# Reading a Helical Patch on Pantothenate Synthetase

Start with a lysine. It sits on a helix of the target, its positive charge set right beside a leucine and a valine, so a binder here meets grease and charge in the same small space. The target is pantothenate synthetase from Fibrobacterota, an enzyme that makes pantothenate, vitamin B5. Everything that follows, structures and outcomes alike, was computed, and no assay was run.

The target sequence: MKIVKNIEELRHELALVKNKGLTVGLVPTMGALHEGHLSLVAASAAQSDYTVVSIFLNPLQFGENEDLDTYPRRLETDAELCAQHGAQLIFAPEASTMYHPEHATFVHNSELEEKYCGKYRPGHFRGVLTVVAKLFLAVEPSKAFFGKKDYQQAALIKNMVRDLNWNIVIELLETSREDSGLARSSRNEYMSAEQRNDAAAIYRGLEAAQKQYENGEREVSTLLELVQKSIKKSSGKLQYLHLVDAQTLLPLKNKVEKPAVILVAAFYGETRLIDNLELGV

The starting binder, a 67-residue minibinder: SDAEAKKQARLKKMEKRLPELYQEYMDALQAYLEYGDEEGMPTKEDVEEAKDRLMSLYIKYRPVGML

That lysine is the target's Lys20, next to Leu16 and Val17, with Leu22 just beyond. A second helical stretch offers Glu35, Leu38, Ser39 and a run of small alanines, Ala42 to Ala46. Ala83, Gln84 and His85 lead into a loop of Gly86, Ala87 and Gln88, and Tyr50 sits on a strand. The starting binder had no predicted pose that could be trusted, so at first no contacts could be assigned. It was the first baseline.

## 1. L67G

The mutation L67G removed the side chain of the binder's last residue, in its C-terminal loop. Without a reliable pose, nothing could be said about what Leu67 touched. The variant scored level with the baseline, which stayed in place. Gly67 had no trustworthy pose either, so the contacts offer no explanation.

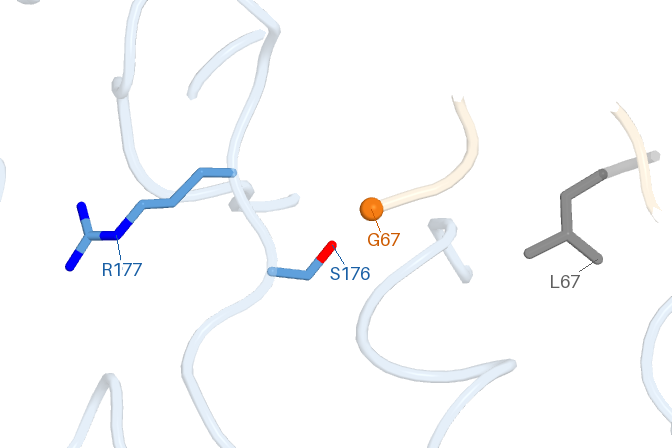
L67G, with the old side chain gray, the new one orange and the target's Ser176 and Arg177 blue; the old binder is laid onto the new pose. Each close-up shows one of several predicted models, with close polar atoms joined by dashes; the text follows the consensus of the predictions, so the two can differ.

## 2. D2E

D2E, near the start of the binder's helix 1, kept the negative charge and lengthened the side chain. Asp2 had no assignable contact. By the score the two designs were even, and the baseline was kept. The pose remained unreliable; the change was chemically small, which may be all there is to say.

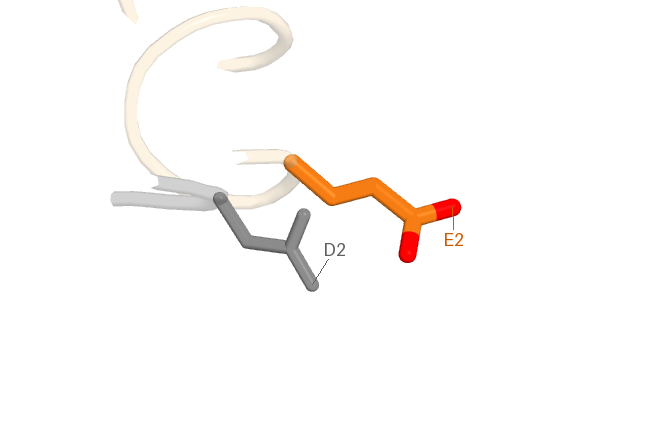
D2E, with the old binder laid onto the new pose; no target residue is close enough to be drawn.

## 3. Y25F

Y25F, in helix 1, took the hydroxyl off an aromatic ring. What Tyr25 touched was again unknown. The prediction put the variant on a par with the baseline, which did not change. With no dependable pose for Phe25, this trial could not show whether the hydroxyl had a role.

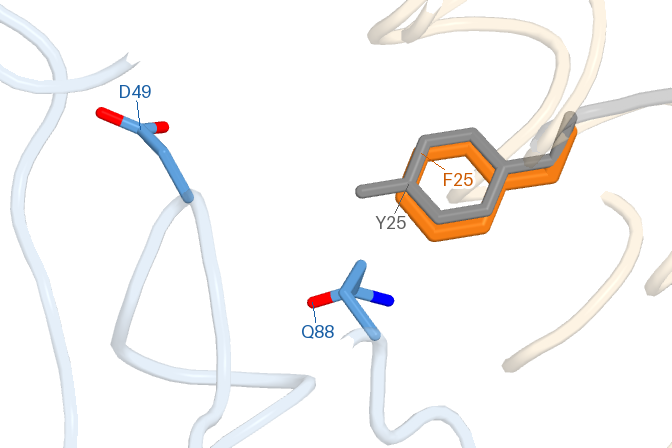
Y25F, with the target's Asp49 and Gln88 drawn.

## 4. R62S

R62S lay in the loop after helix 2 and replaced a long, positively charged side chain with a small polar one. Arg62 had no assignable contact. This variant was predicted to bind better than the baseline and took its place. A usable pose now appeared, yet Ser62 itself held no lasting contact with the target. The contacts therefore do not explain the gain.

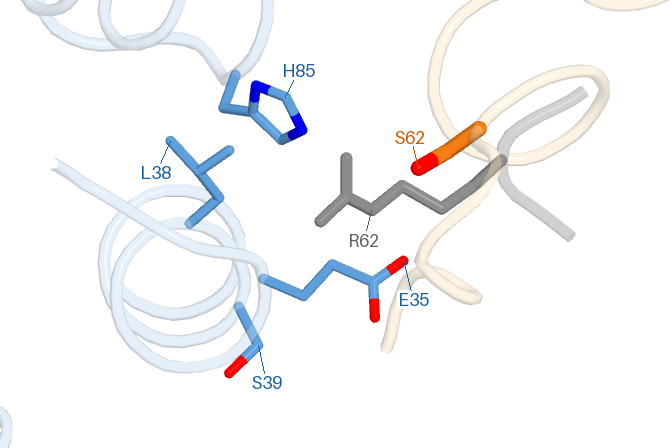
R62S, with the target's Glu35, Leu38, Ser39 and His85 drawn.

## 5. L33E

With a pose to read, Leu33 in helix 1 could be seen packed against the target's Leu16, Val17 and Lys20. L33E put a negative charge there. The variant scored far below the baseline, which was retained, and the reliable pose disappeared. A likely reason is that a charged side chain is a poor neighbor for Leu16 and Val17, and Lys20's opposite charge evidently did not make up for it.

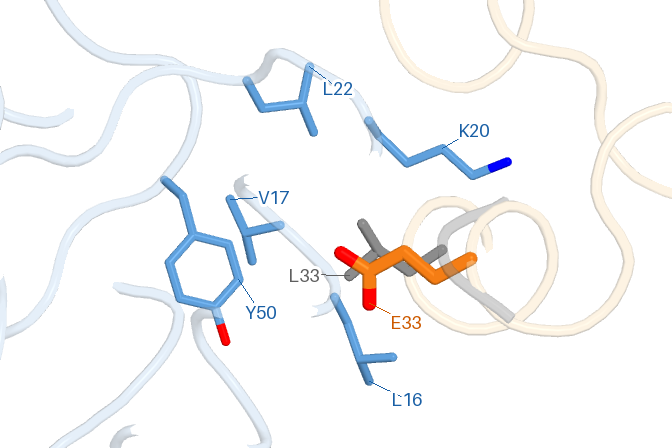
L33E, laid onto the earlier design's pose, with the target's Leu16, Val17, Lys20, Leu22 and Tyr50 drawn.

## 6. K51D

Lys51, in helix 2, used its side chain to hydrogen-bond to the backbone of the target's Ala45 and Ser48. K51D reversed the charge and shortened the side chain. The computed result was a tie, and the baseline stood. Asp51 made no lasting contact. Elsewhere, Tyr25 lost a hydrogen bond to the backbone of Asp49, and Met55 lost its packing on Ala45. Why these losses cost nothing in the prediction is not clear from the contacts.

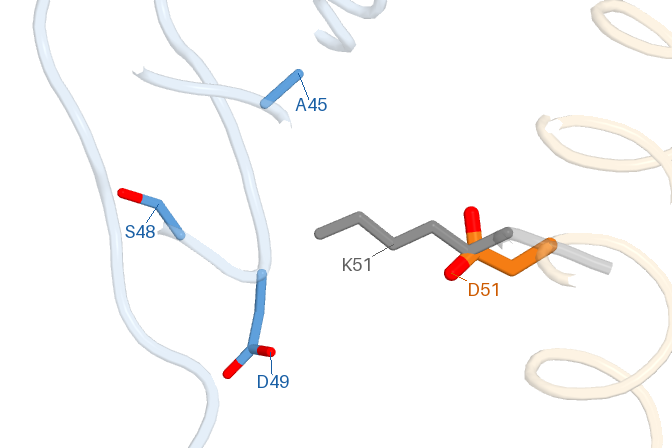
K51D, with the target's Ala45, Ser48 and Asp49 drawn.

## 7. L54F

Leu54, also in helix 2, had no lasting contact with the target. L54F gave that position a larger, aromatic side chain. It came out far ahead in the prediction and became the baseline. Phe54 now rested against the target's Gly86, Tyr22 joined it there, and Leu29 reached Gln88, while Tyr25's hydrogen bond to Asp49's backbone was lost. The ring's greater size probably let it fill space that leucine had left open.

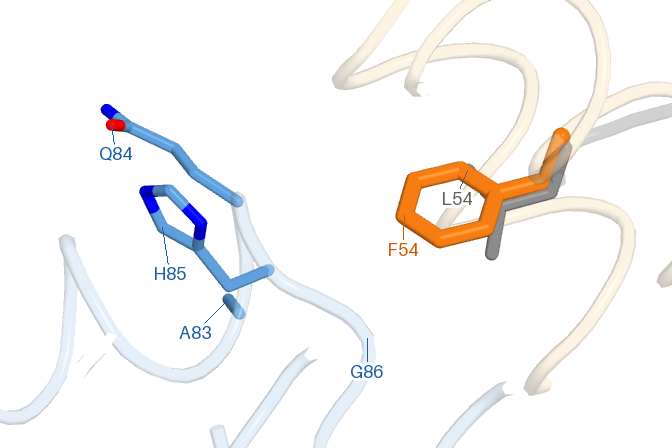
L54F, with the target's Ala83, Gln84, His85 and Gly86 drawn.

## 8. Y32F

Tyr32, in helix 1, lay against the target's Lys20. Y32F kept the ring and dropped the hydroxyl. The score could not separate the variant from the baseline, which remained. Phe32 still covered Lys20 and also met Leu22. The ring seems to be what counts here, with the hydroxyl adding little.

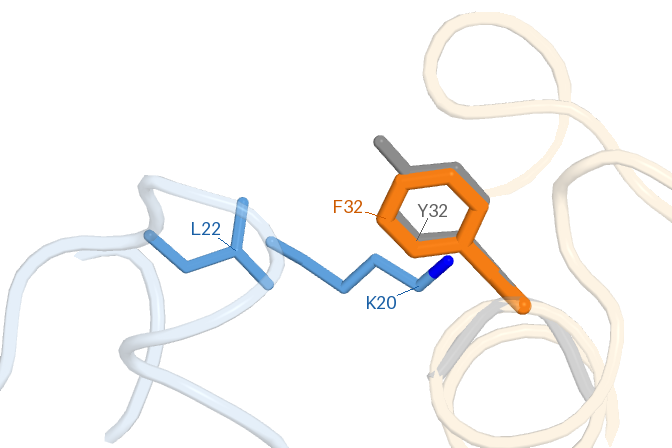
Y32F, with the target's Lys20 and Leu22 drawn.

## 9. K60L

Lys60, near the end of helix 2, had no lasting contact. K60L exchanged its charge for a hydrophobic side chain. Computed binding was essentially unchanged, so the baseline held. Leu60 found no partner on the target either. Elsewhere, Asp37 gained a salt bridge with Lys20 and Tyr22 lost its packing on Gly86. A position that does not touch the target would be expected to tolerate such a swap.

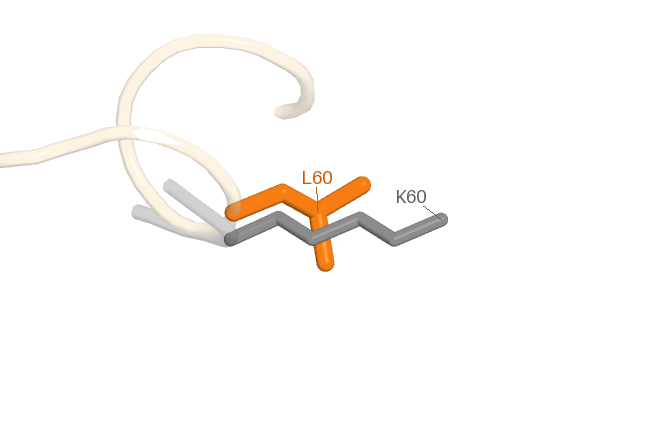
K60L; no target residue is close enough to be drawn.

## 10. M26K

Met26, in helix 1, packed against the target's Gln88. M26K put a positive charge in its place. The variant was inferior by a large margin in the score, and the baseline was kept. Lys26 only grazed Met1. Around it, Leu33 and Met66 picked up Tyr50 and Ala42, but Leu29 lost Tyr50, Leu33 lost Leu16 and Leu67 lost Ala42. Trading a hydrophobic side chain for a charged one probably gave up packing that the charge did not replace.

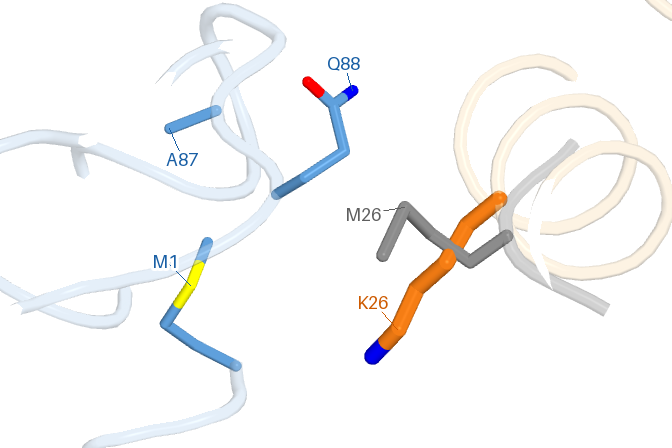
M26K, with the target's Met1, Ala87 and Gln88 drawn.

## 11. Y58K

Tyr58, in helix 2, packed against the target's Ala42 and His85. Y58K replaced the ring with a flexible, charged chain. Neither design was predicted to bind better, and the baseline carried on. Lys58 kept His85 but lost Ala42, and Tyr22 again lost Gly86. Perhaps the lysine's long hydrocarbon portion stood in for part of the ring.

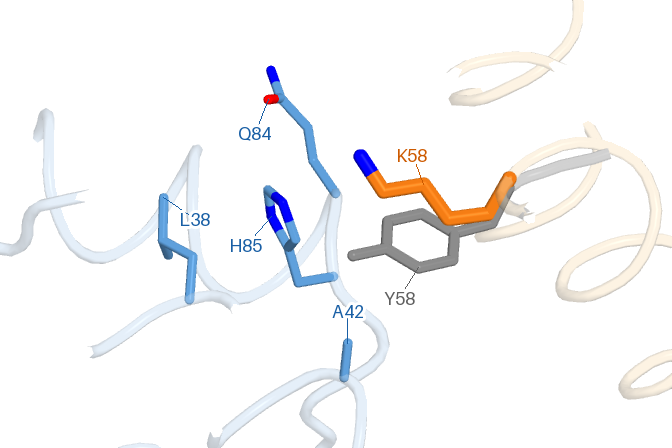
Y58K, with the target's Leu38, Ala42, Gln84 and His85 drawn.

## 12. A9E/Y25F/K51F

Three mutations arrived together. Ala9 in helix 1 had no lasting contact; Tyr25 made only slight contact with the target's Asp49 and Gln88; Lys51 hydrogen-bonded to the backbone of Ala45 and Ser48. The combination was computed to be strongly unfavorable, so the baseline stayed, and no reliable pose survived. Y25F had been neutral alone, but in a design without a trusted pose. Neither A9E nor K51F was tested by itself, so the blame cannot be assigned.

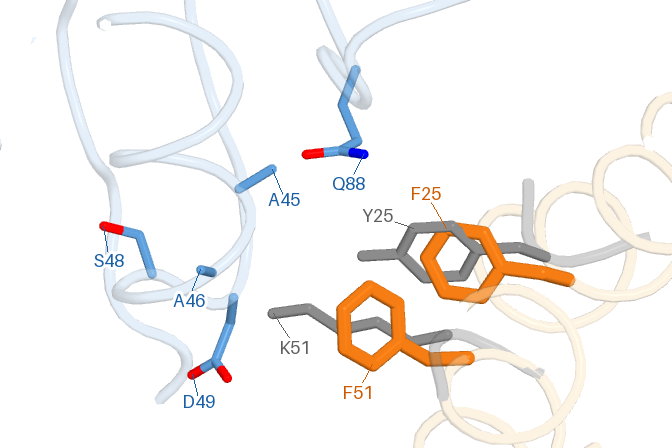
K51F and Y25F, laid onto the earlier design's pose, with the target's Ala45, Ala46, Ser48, Asp49 and Gln88 drawn.

## 13. Y25W

Tyr25 still made only that slight contact with Asp49 and Gln88. Y25W introduced a larger aromatic side chain. The variant scored above the baseline and replaced it. Trp25 packed against the target's Gly86 and Gln88, while Leu29 gave up Gln88. The likely reason is the broader hydrophobic surface of tryptophan.

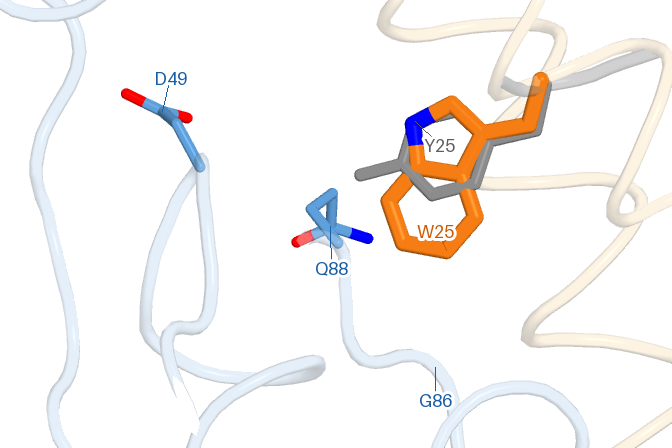
Y25W, with the target's Asp49, Gly86 and Gln88 drawn.

## 14. L33D

Leu33 still packed against Leu16, Val17 and Lys20. L33D tested an acid again, shorter than glutamate. It fell far behind in the prediction, and the baseline was unchanged. Asp33 stayed near Leu16 and Val17 but lost Lys20, while Tyr32 gained Leu22. As with glutamate, a negative charge beside those two hydrophobic residues is the probable problem.

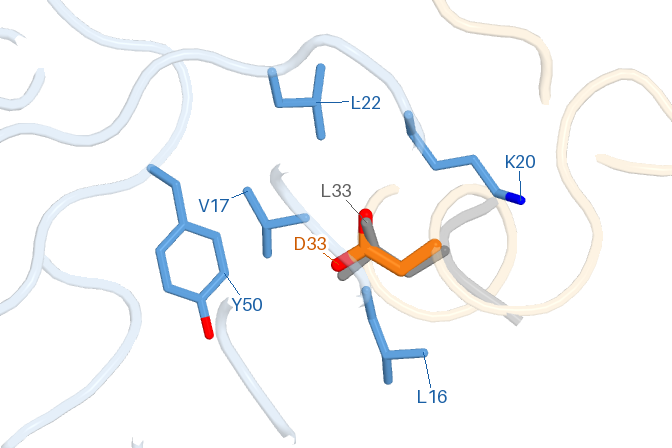
L33D, with the target's Leu16, Val17, Lys20, Leu22 and Tyr50 drawn.

## 15. L18N/L33Y/Y58R

Another triple: Leu18 in helix 1 just brushed the target's Gln84, Leu33 packed against Leu16, Val17 and Lys20, and Tyr58 covered Ala42 and His85. Together the mutations were predicted to bind far worse, and the baseline held its place. The reliable pose was gone. All three replacements were new at their positions, so the damage cannot be pinned on any one.

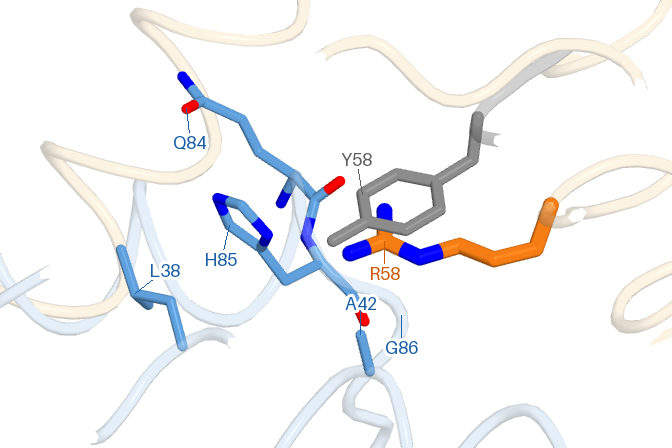
Y58R, laid onto the earlier design's pose, with the target's Leu38, Ala42, Gln84, His85 and Gly86 drawn.

## 16. D2E

D2E returned, now in a design with a readable pose, where Asp2 had no lasting contact. The score again showed no real difference, and the baseline was not replaced. Glu2 also stayed clear of the target, consistent with a like-for-like charge at a site away from the interface.

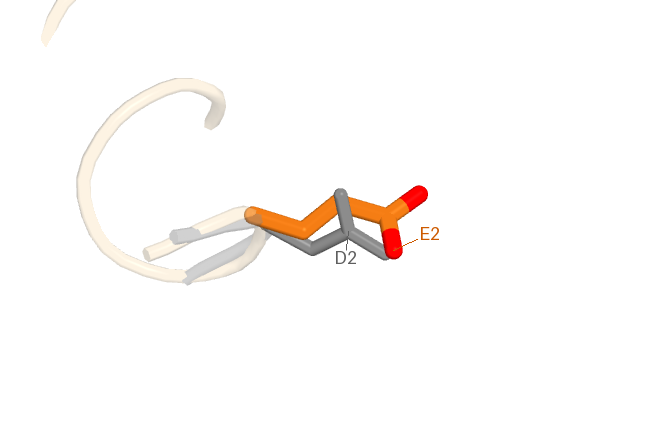
D2E; no target residue is close enough to be drawn.

## 17. M41E/Y61W/M66R

Met41 in the loop between the helices, Tyr61 in helix 2 and Met66 in the C-terminal loop all lacked lasting contacts. M41E and M66R brought in charges, and Y61W a larger ring. The trio was superior by the score and became the baseline. Trp61 now packed against the target's Gln84 and His85, and Val64 gained Ser39, while Glu41 and Arg66 touched nothing steadily. Trp61's contacts are suggestive, but the gain belongs to the three together.

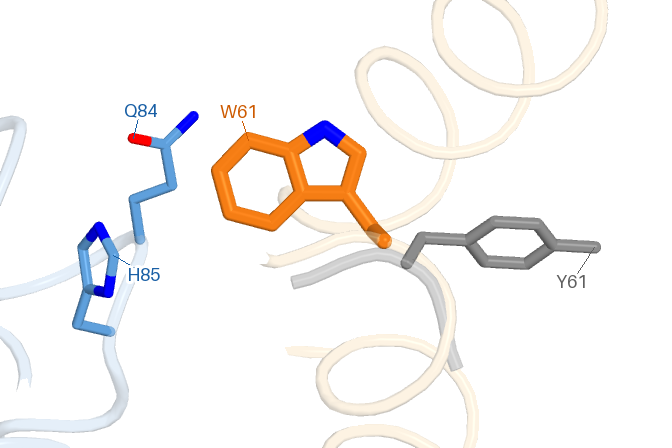
Y61W, with the target's Gln84 and His85 drawn.

## The final design

The overall best was this last baseline, carrying R62S, L54F, Y25W and M41E/Y61W/M66R. It was predicted to bind far better than the starting binder, with a confident modelled interface.

The final binder sequence: SDAEAKKQARLKKMEKRLPELYQEWMDALQAYLEYGDEEGEPTKEDVEEAKDRFMSLYIKWSPVGRL

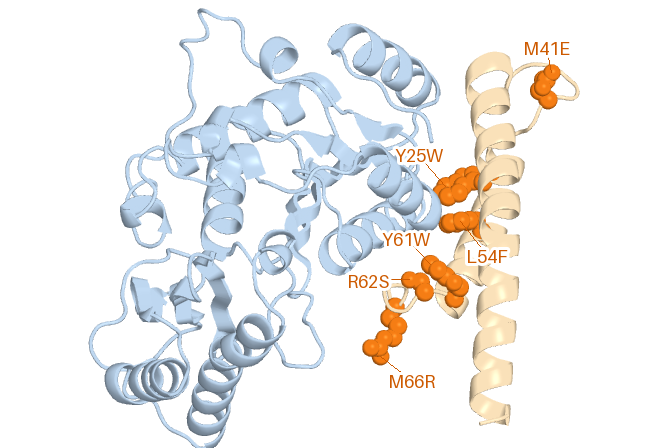
The whole final complex, target pale blue and binder pale orange, with the side chains that differ from the start as orange spheres.

## What this target wants from a binder

The predictions favor a hydrophobic side chain at binder position 33, against the target's Leu16, Val17 and Lys20. Leucine was the best tested; both acids were far worse, and tyrosine appeared only in a losing triple. Next door, position 32 accepted either tyrosine or phenylalanine over Lys20, and Asp37 supplied a salt bridge to that lysine in the final model.

Around Gly86 and Gln88, large aromatics are favored: phenylalanine over leucine at 54, tryptophan over tyrosine at 25. Position 26 favors methionine, with lysine far worse. Near His85, position 58 took tyrosine or lysine equally well, while arginine was seen only in a losing triple. Tryptophan at 61 looks promising but was never isolated.

Lys51 bonds to the target's backbone, yet aspartate scored the same, so that contact may matter less than it appears. Serine was favored over arginine at 62 for reasons the contacts do not reveal. Positions 2 and 60 tolerated their changes.

Above all, the predictions advise against placing a charge at 33 or 26, where the binder's hydrophobic side chains meet the target.